# Refining a minibinder against a peptide maturation system acyl carrier-related protein

The starting design is a helical minibinder of 86 residues, and its target is a peptide maturation system acyl carrier-related protein. All structures and binding outcomes here are computed, not measured.

Target sequence: MVNTEVMNKLDIYTVLVNIFEKRSKINFDENCYLKNENLFESKIMMPARELVLTLYDIEDYFSISIPEDVILSGRFNSFNNIYDIVKKLENSINFN

Starting design: SEEAAAAGEETPEEKAEKAKIIAKFLKKVEKMKKANKGKPKLVKEIRLIKIEFLFIVPNNPGMSAKNLKKLAEKFMAEIEKKVAAN

This is the structural model for those sequences.
Amino acid sequence: MVNTEVMNKLDIYTVLVNIFEKRSKINFDENCYLKNENLFESKIMMPARELVLTLYDIEDYFSISIPEDVILSGRFNSFNNIYDIVKKLENSINFN
Amino acid sequence: SEEAAAAGEETPEEKAEKAKIIAKFLKKVEKMKKANKGKPKLVKEIRLIKIEFLFIVPNNPGMSAKNLKKLAEKFMAEIEKKVAAN
């Protein structure tokens, strides 16, 4: 199970579901109506520290660096927005 | 509700002052990171505090430049405490 997850990291969605379940205690695959909700707002209310740890988990797993302008623009703020950010960064690495 | 659009537009002067506050904070954080690059655990903690600040900025668009400056000073003081403890 663990070796399969490491060898199959190209499934961005599954990895993010697992990271967010660990950090937010919400399984976003089982609670799909929360995927577009702002992680800081009342339906989720994720602590900022847990979101920073989530960012570190994402950077470590995918070997990427989340740009500060993405954070300052407020795009690192929902499950779906974060999925799109990671997908774009993975695609950019592949073209470089 | 549609009140997300009800926030008044800040003046160009206040927007520029907020941008200056953020840039000054980031420049000072970079200086402290460089000065402590031999301490990777400390550098990671400095980055954690920086990113916490950066998450607050876009989620509080109505914050005045005065209050943003106070917040940046609070976060810088926390970084300075971490550096002094190491």

The binder lays its third helix across the target. In the middle, its Leu48, Ile51 and Phe55 cover a hydrophobic patch that includes target Phe40, Val52, Ile71 and Phe76, while its Leu54 and Pro58 rest against target Leu72. Alongside, binder Arg47 and Lys50 form salt bridges with target Glu59 and Glu68. Each step modifies the template, meaning the best design so far.

## Step 1. Positions 52 and 55

Next to the template, the variant with glutamate 52 to arginine and phenylalanine 55 to tyrosine is predicted to bind far worse. No reliable pose emerges, so explanations are tentative. The tyrosine may bury a hydroxyl in the hydrophobic patch, and the arginine may repel target Arg49.

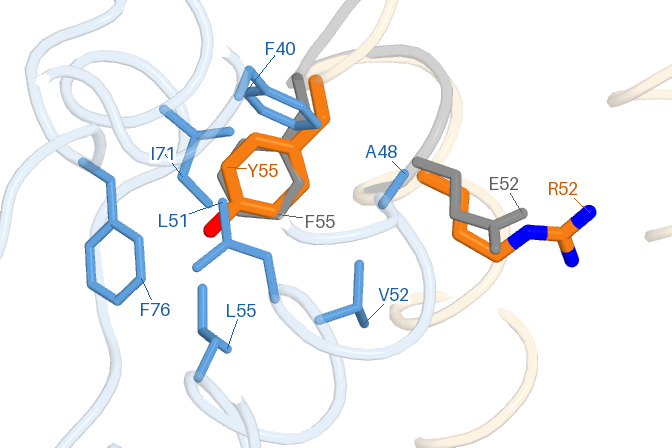
Phenylalanine 55 to tyrosine and glutamate 52 to arginine, with old side chains gray, new ones orange, and target residues including Phe40, Val52 and Phe76 blue. The close-ups each come from a single predicted structure, whose polar contacts are dashed; only those that persist from model to model count as bonds in the text.

## Step 2. Positions 47 and 55

If arginine 47 is changed to tyrosine and phenylalanine 55 to valine, the binder is expected to bind less strongly. Its Tyr47 offers target Glu59 a hydrogen bond in place of a salt bridge. Its Val55 reaches only target Phe40, probably leaving the patch underfilled.

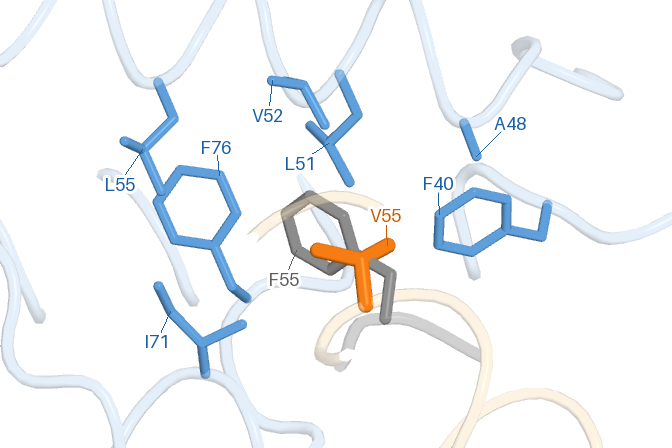
Phenylalanine 55 to valine, among target Phe40, Leu51, Ile71 and Phe76.

## Step 3. Positions 47 and 54

The replacements are arginine 47 to phenylalanine and leucine 54 to histidine. The predicted grip stays about as it was. Binder residue 47 loses its salt bridge, but the pose shifts, and binder Lys44 and Lys33 pair with target Glu59 and Glu68. These new bridges may offset the loss. The template is unchanged.

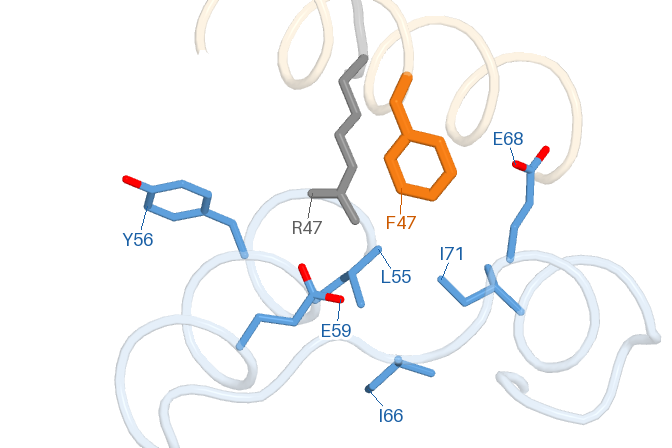
Arginine 47 to phenylalanine, near target Tyr56, Glu59 and Glu68.

## Step 4. Position 54

With leucine 54 changed to isoleucine, the binder forms a weaker modelled interaction than the template does. The new side chain adds a contact with target Ile71, but binder Val57 parts from target Leu72. Isoleucine branches closer to the backbone than leucine, which may suit this helical site less well.

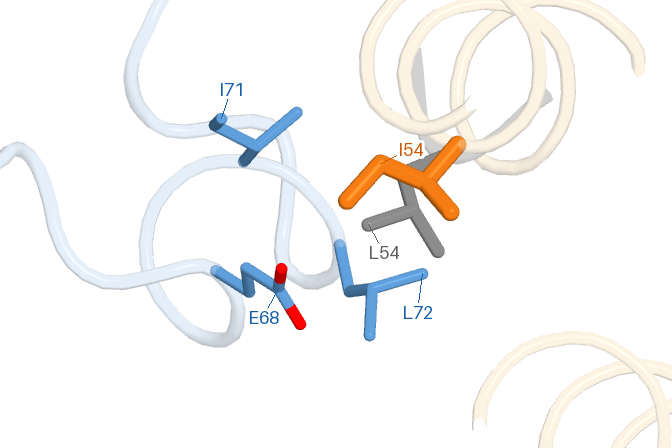
Leucine 54 to isoleucine, beside target Glu68, Ile71 and Leu72.

## Step 5. Position 54

Compared with the template, the leucine 54 to tryptophan variant is predicted to bind worse. The ring still meets target Leu72, but binder Val57 and Pro58 no longer do, and binder Glu30 comes near the like-charged target Glu68. The added bulk seems to disturb the surrounding fit.

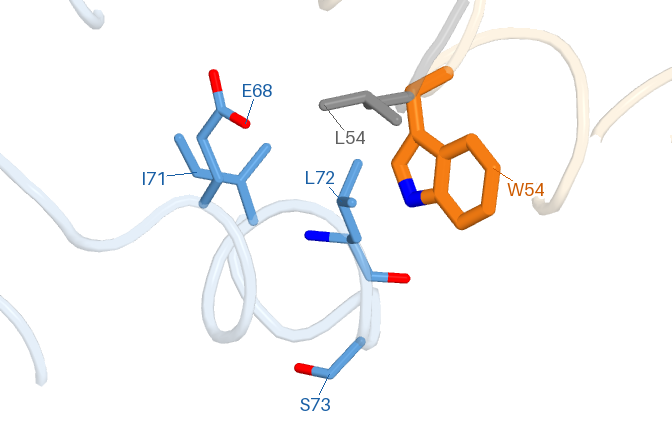
Leucine 54 to tryptophan, beside target Glu68, Leu72 and Ser73.

## Step 6. Position 47

If arginine 47 is changed to tryptophan, the binder is expected to bind about as strongly. The salt bridge to target Glu59 disappears, while the ring lies against target Leu55 and Tyr56. Nonpolar contact apparently makes up for the charge pair. The template keeps arginine.

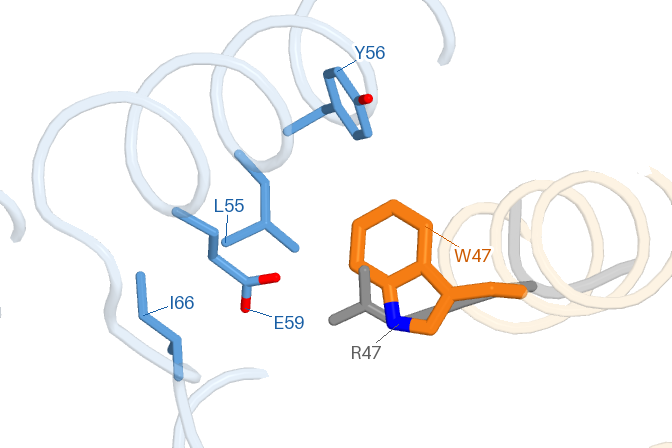
Arginine 47 to tryptophan, near target Leu55, Tyr56 and Glu59.

## Step 7. Positions 32 and 51

The binder is altered by two replacements, methionine 32 to isoleucine and isoleucine 51 to leucine. Its predicted grip tightens, and both enter the template. Binder residue 32, in the second helix, has no lasting target contact in either form. Binder residue 51 keeps target Val52 but loses target Leu55 and Ile71 in this model, so the contacts do not explain the gain.

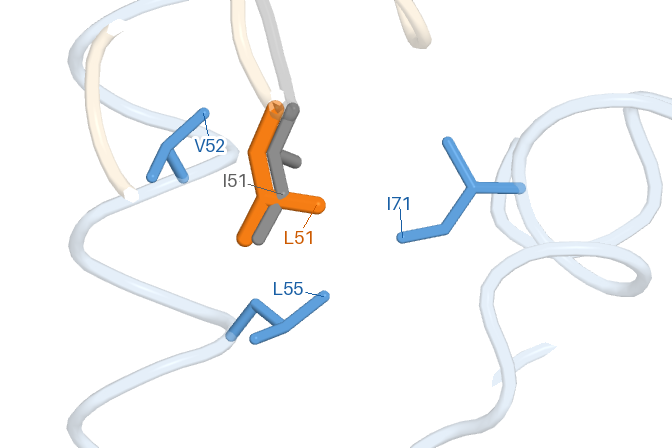
Isoleucine 51 to leucine, facing target Val52, Leu55 and Ile71.

## Step 8. Positions 50 and 51

Carrying lysine 50 to alanine and leucine 51 to glutamate, the binder forms a far weaker computed interaction. Its Ala50 cannot bridge to target Glu68, and its Glu51 puts a negative charge near that same carboxylate and against the nonpolar target Val52. Lost attraction and new repulsion probably both contribute.

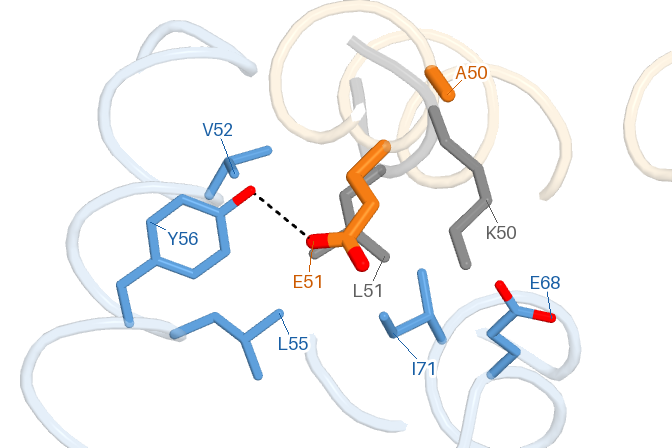
Leucine 51 to glutamate and lysine 50 to alanine, near target Val52, Leu55 and Glu68.

## Step 9. Position 44

Next to the template, the lysine 44 to arginine variant is predicted to bind better. Like the lysine, binder Arg44 lies against target Tyr56 and shares a backbone hydrogen bond with it. It also adds a salt bridge to target Asp60, plausibly because arginine reaches farther and spreads its charge more broadly. The replacement is carried forward.

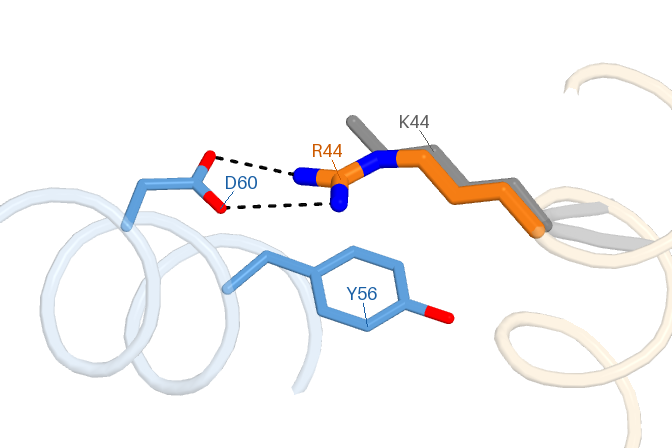
Lysine 44 to arginine, with target Tyr56 and Asp60.

## Step 10. Positions 47 and 54

If arginine 47 is changed to phenylalanine and leucine 54 to lysine, the binder is expected to bind far less strongly. The model finds no dependable placement for it. Phenylalanine was tolerated in step 3, which casts suspicion on a charged lysine beside target Leu72, although the template has changed since then.

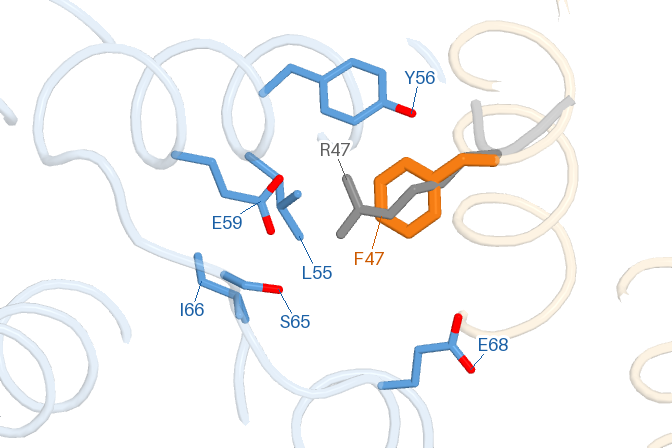
Arginine 47 to phenylalanine, with the variant overlaid on the earlier design's pose near target Tyr56, Glu59 and Glu68.

## Step 11. Positions 51 and 55

The replacements are leucine 51 to valine and phenylalanine 55 to methionine. The modelled grip is essentially unchanged, and the template stands. Binder Met55 loses target Phe40 but covers the rest of the patch, while binder Val51 trades target Leu55 for target Ile71. An aromatic ring thus appears dispensable at binder position 55.

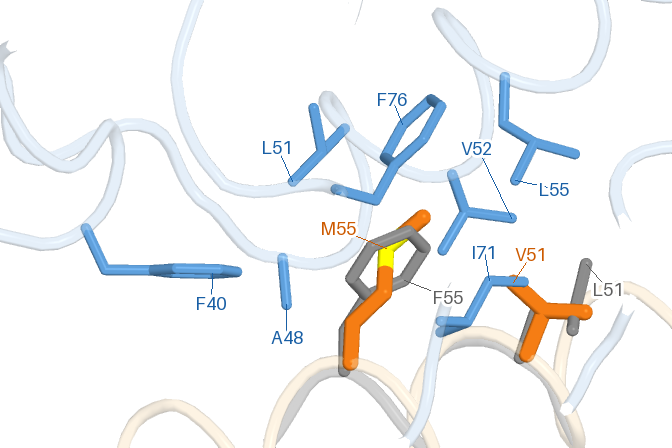
Phenylalanine 55 to methionine and leucine 51 to valine, among target Phe40, Val52, Ile71 and Phe76.

## Step 12. Position 5

With alanine 5 changed to glutamate, the binder's predicted interaction roughly matches the template's. The position lies in the first helix, and neither side chain engages the target steadily. The replacement is not kept.

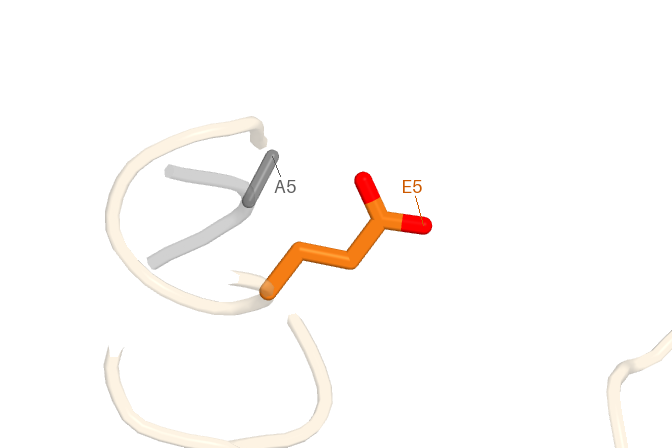
Alanine 5 to glutamate, with no target residue near enough to draw.

## Step 13. Positions 44 and 50

Against the template, the variant with arginine 44 to methionine and lysine 50 to histidine is predicted to bind far worse. Binder Met44 stays on target Tyr56, and binder His50 hydrogen-bonds to target Glu68, but the salt bridges to target Asp60 and Glu68 are gone. These acidic sites seem to reward positive charge beyond mere contact.

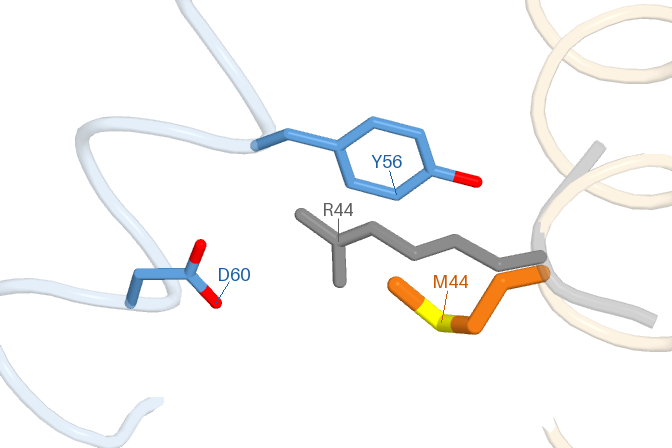
Arginine 44 to methionine, with target Tyr56 and Asp60.

## Step 14. Positions 55 and 58

If phenylalanine 55 is changed to leucine and proline 58 to alanine, the binder is expected to bind more strongly. Both join the template. Binder Leu55 still reaches target Phe40, Leu51, Ile71 and Phe76, and binder Ala58 stays on target Leu72. Contacts are lost overall, so they do not account for the gain. Removing a proline may relax the helix, but neither replacement is tested alone.

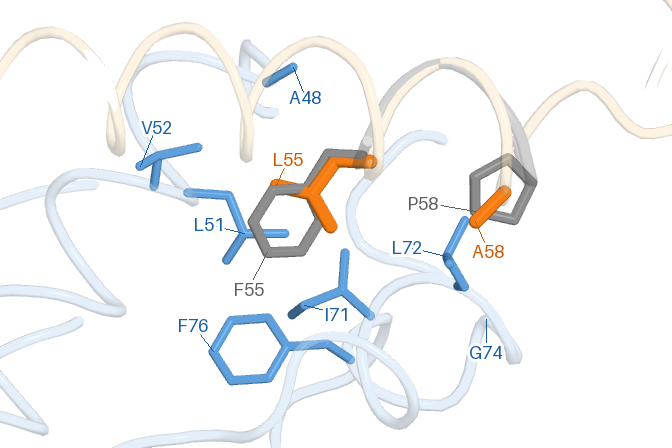
Phenylalanine 55 to leucine and proline 58 to alanine, near target Leu51, Ile71, Leu72 and Phe76.

## Step 15. Positions 47 and 78

The binder is altered by changing arginine 47 to lysine and glutamate 78 to isoleucine. Its predicted grip loosens sharply. Binder Lys47 preserves the contacts with target Tyr56 and Glu59, and binder residue 78, in the fourth helix, has no steady target partner either way. Binder Leu55 slips off target Phe76, but the contacts otherwise say little about so large a loss.

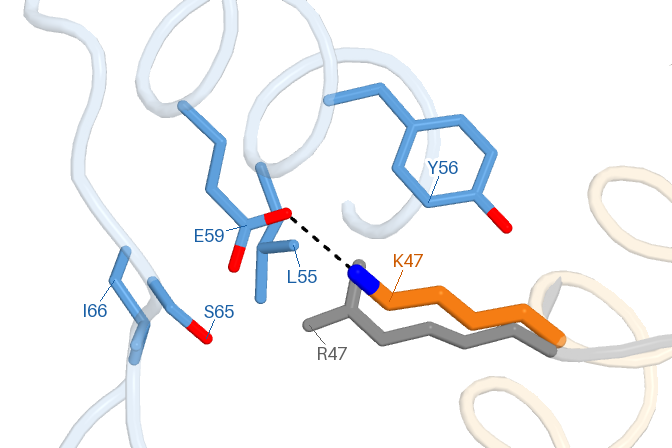
Arginine 47 to lysine, near target Leu55, Tyr56 and Glu59.

## Step 16. Positions 26 and 52

Carrying leucine 26 to glutamine and glutamate 52 to glutamine, the binder forms a computed interaction about equal to the template's. Its Gln26, in the second helix, gains a hydrogen bond to target Glu68, while its Gln52 keeps target Arg49 but leaves target Ala48. These small changes may cancel, and neither replacement is adopted.

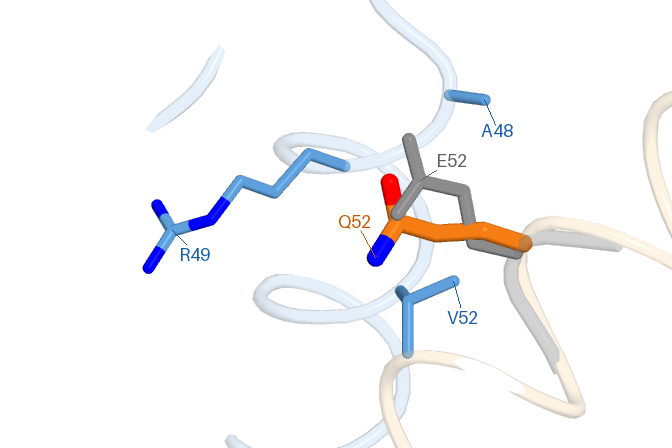
Glutamate 52 to glutamine, beside target Ala48, Arg49 and Val52.

## Step 17. Positions 52 and 54

Next to the template, the variant with glutamate 52 to phenylalanine and leucine 54 to phenylalanine is predicted to bind far worse. Both rings keep their predecessors' partners, yet binder Leu48, Leu55 and Ile56 lose target Arg49, Phe76 and Ala48, respectively. The larger side chains may keep the helix from seating closely.

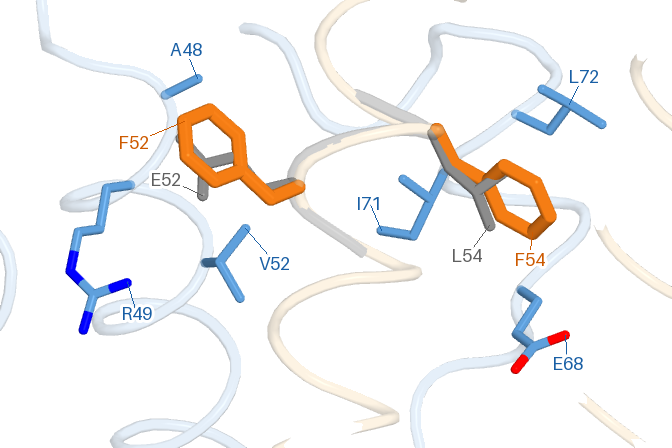
Glutamate 52 to phenylalanine and leucine 54 to phenylalanine, near target Ala48, Arg49, Glu68 and Leu72.

## The resulting design

The best design is the template from step 14, which has a confidently modelled interface and is predicted to bind far better than the start. It carries methionine 32 to isoleucine, lysine 44 to arginine, isoleucine 51 to leucine, phenylalanine 55 to leucine and proline 58 to alanine.

Final sequence: SEEAAAAGEETPEEKAEKAKIIAKFLKKVEKIKKANKGKPKLVREIRLIKLEFLLIVANNPGMSAKNLKKLAEKFMAEIEKKVAAN

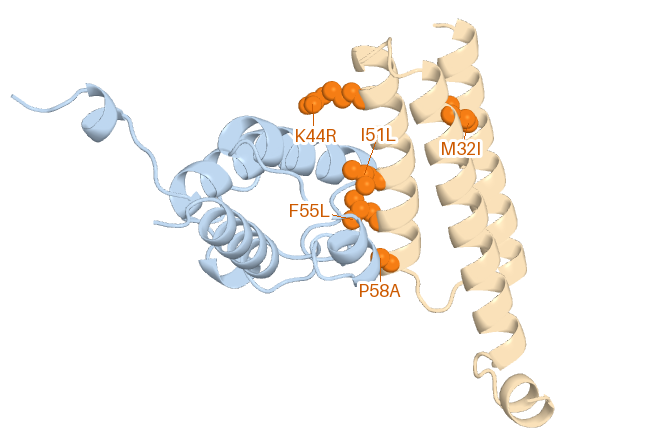
The final complex, with the target pale blue, the binder pale orange and side chains that differ from the start as orange spheres.

## What this target wants from a binder

The predictions favor a helix with a nonpolar center and a positively charged flank. Leucines at binder positions 48, 51, 54 and 55 cover the target's hydrophobic surface around Phe40, Val52, Leu72 and Phe76. At binder position 54, leucine outperforms isoleucine and tryptophan directly. The support for binder Leu51, Leu55 and Ala58 comes from paired replacements.

On the flank, the predictions favor binder Arg44 facing target Asp60 and binder Lys50 facing target Glu68. Binder Arg47 pairs with target Glu59, though tryptophan serves about equally well.

Other warnings come from paired replacements, so individual blame is uncertain. In the binder, the predictions discourage removing the positive charges at 44 and 50, or placing an acid at 51, arginine or phenylalanine at 52, lysine or phenylalanine at 54, or valine or tyrosine at 55.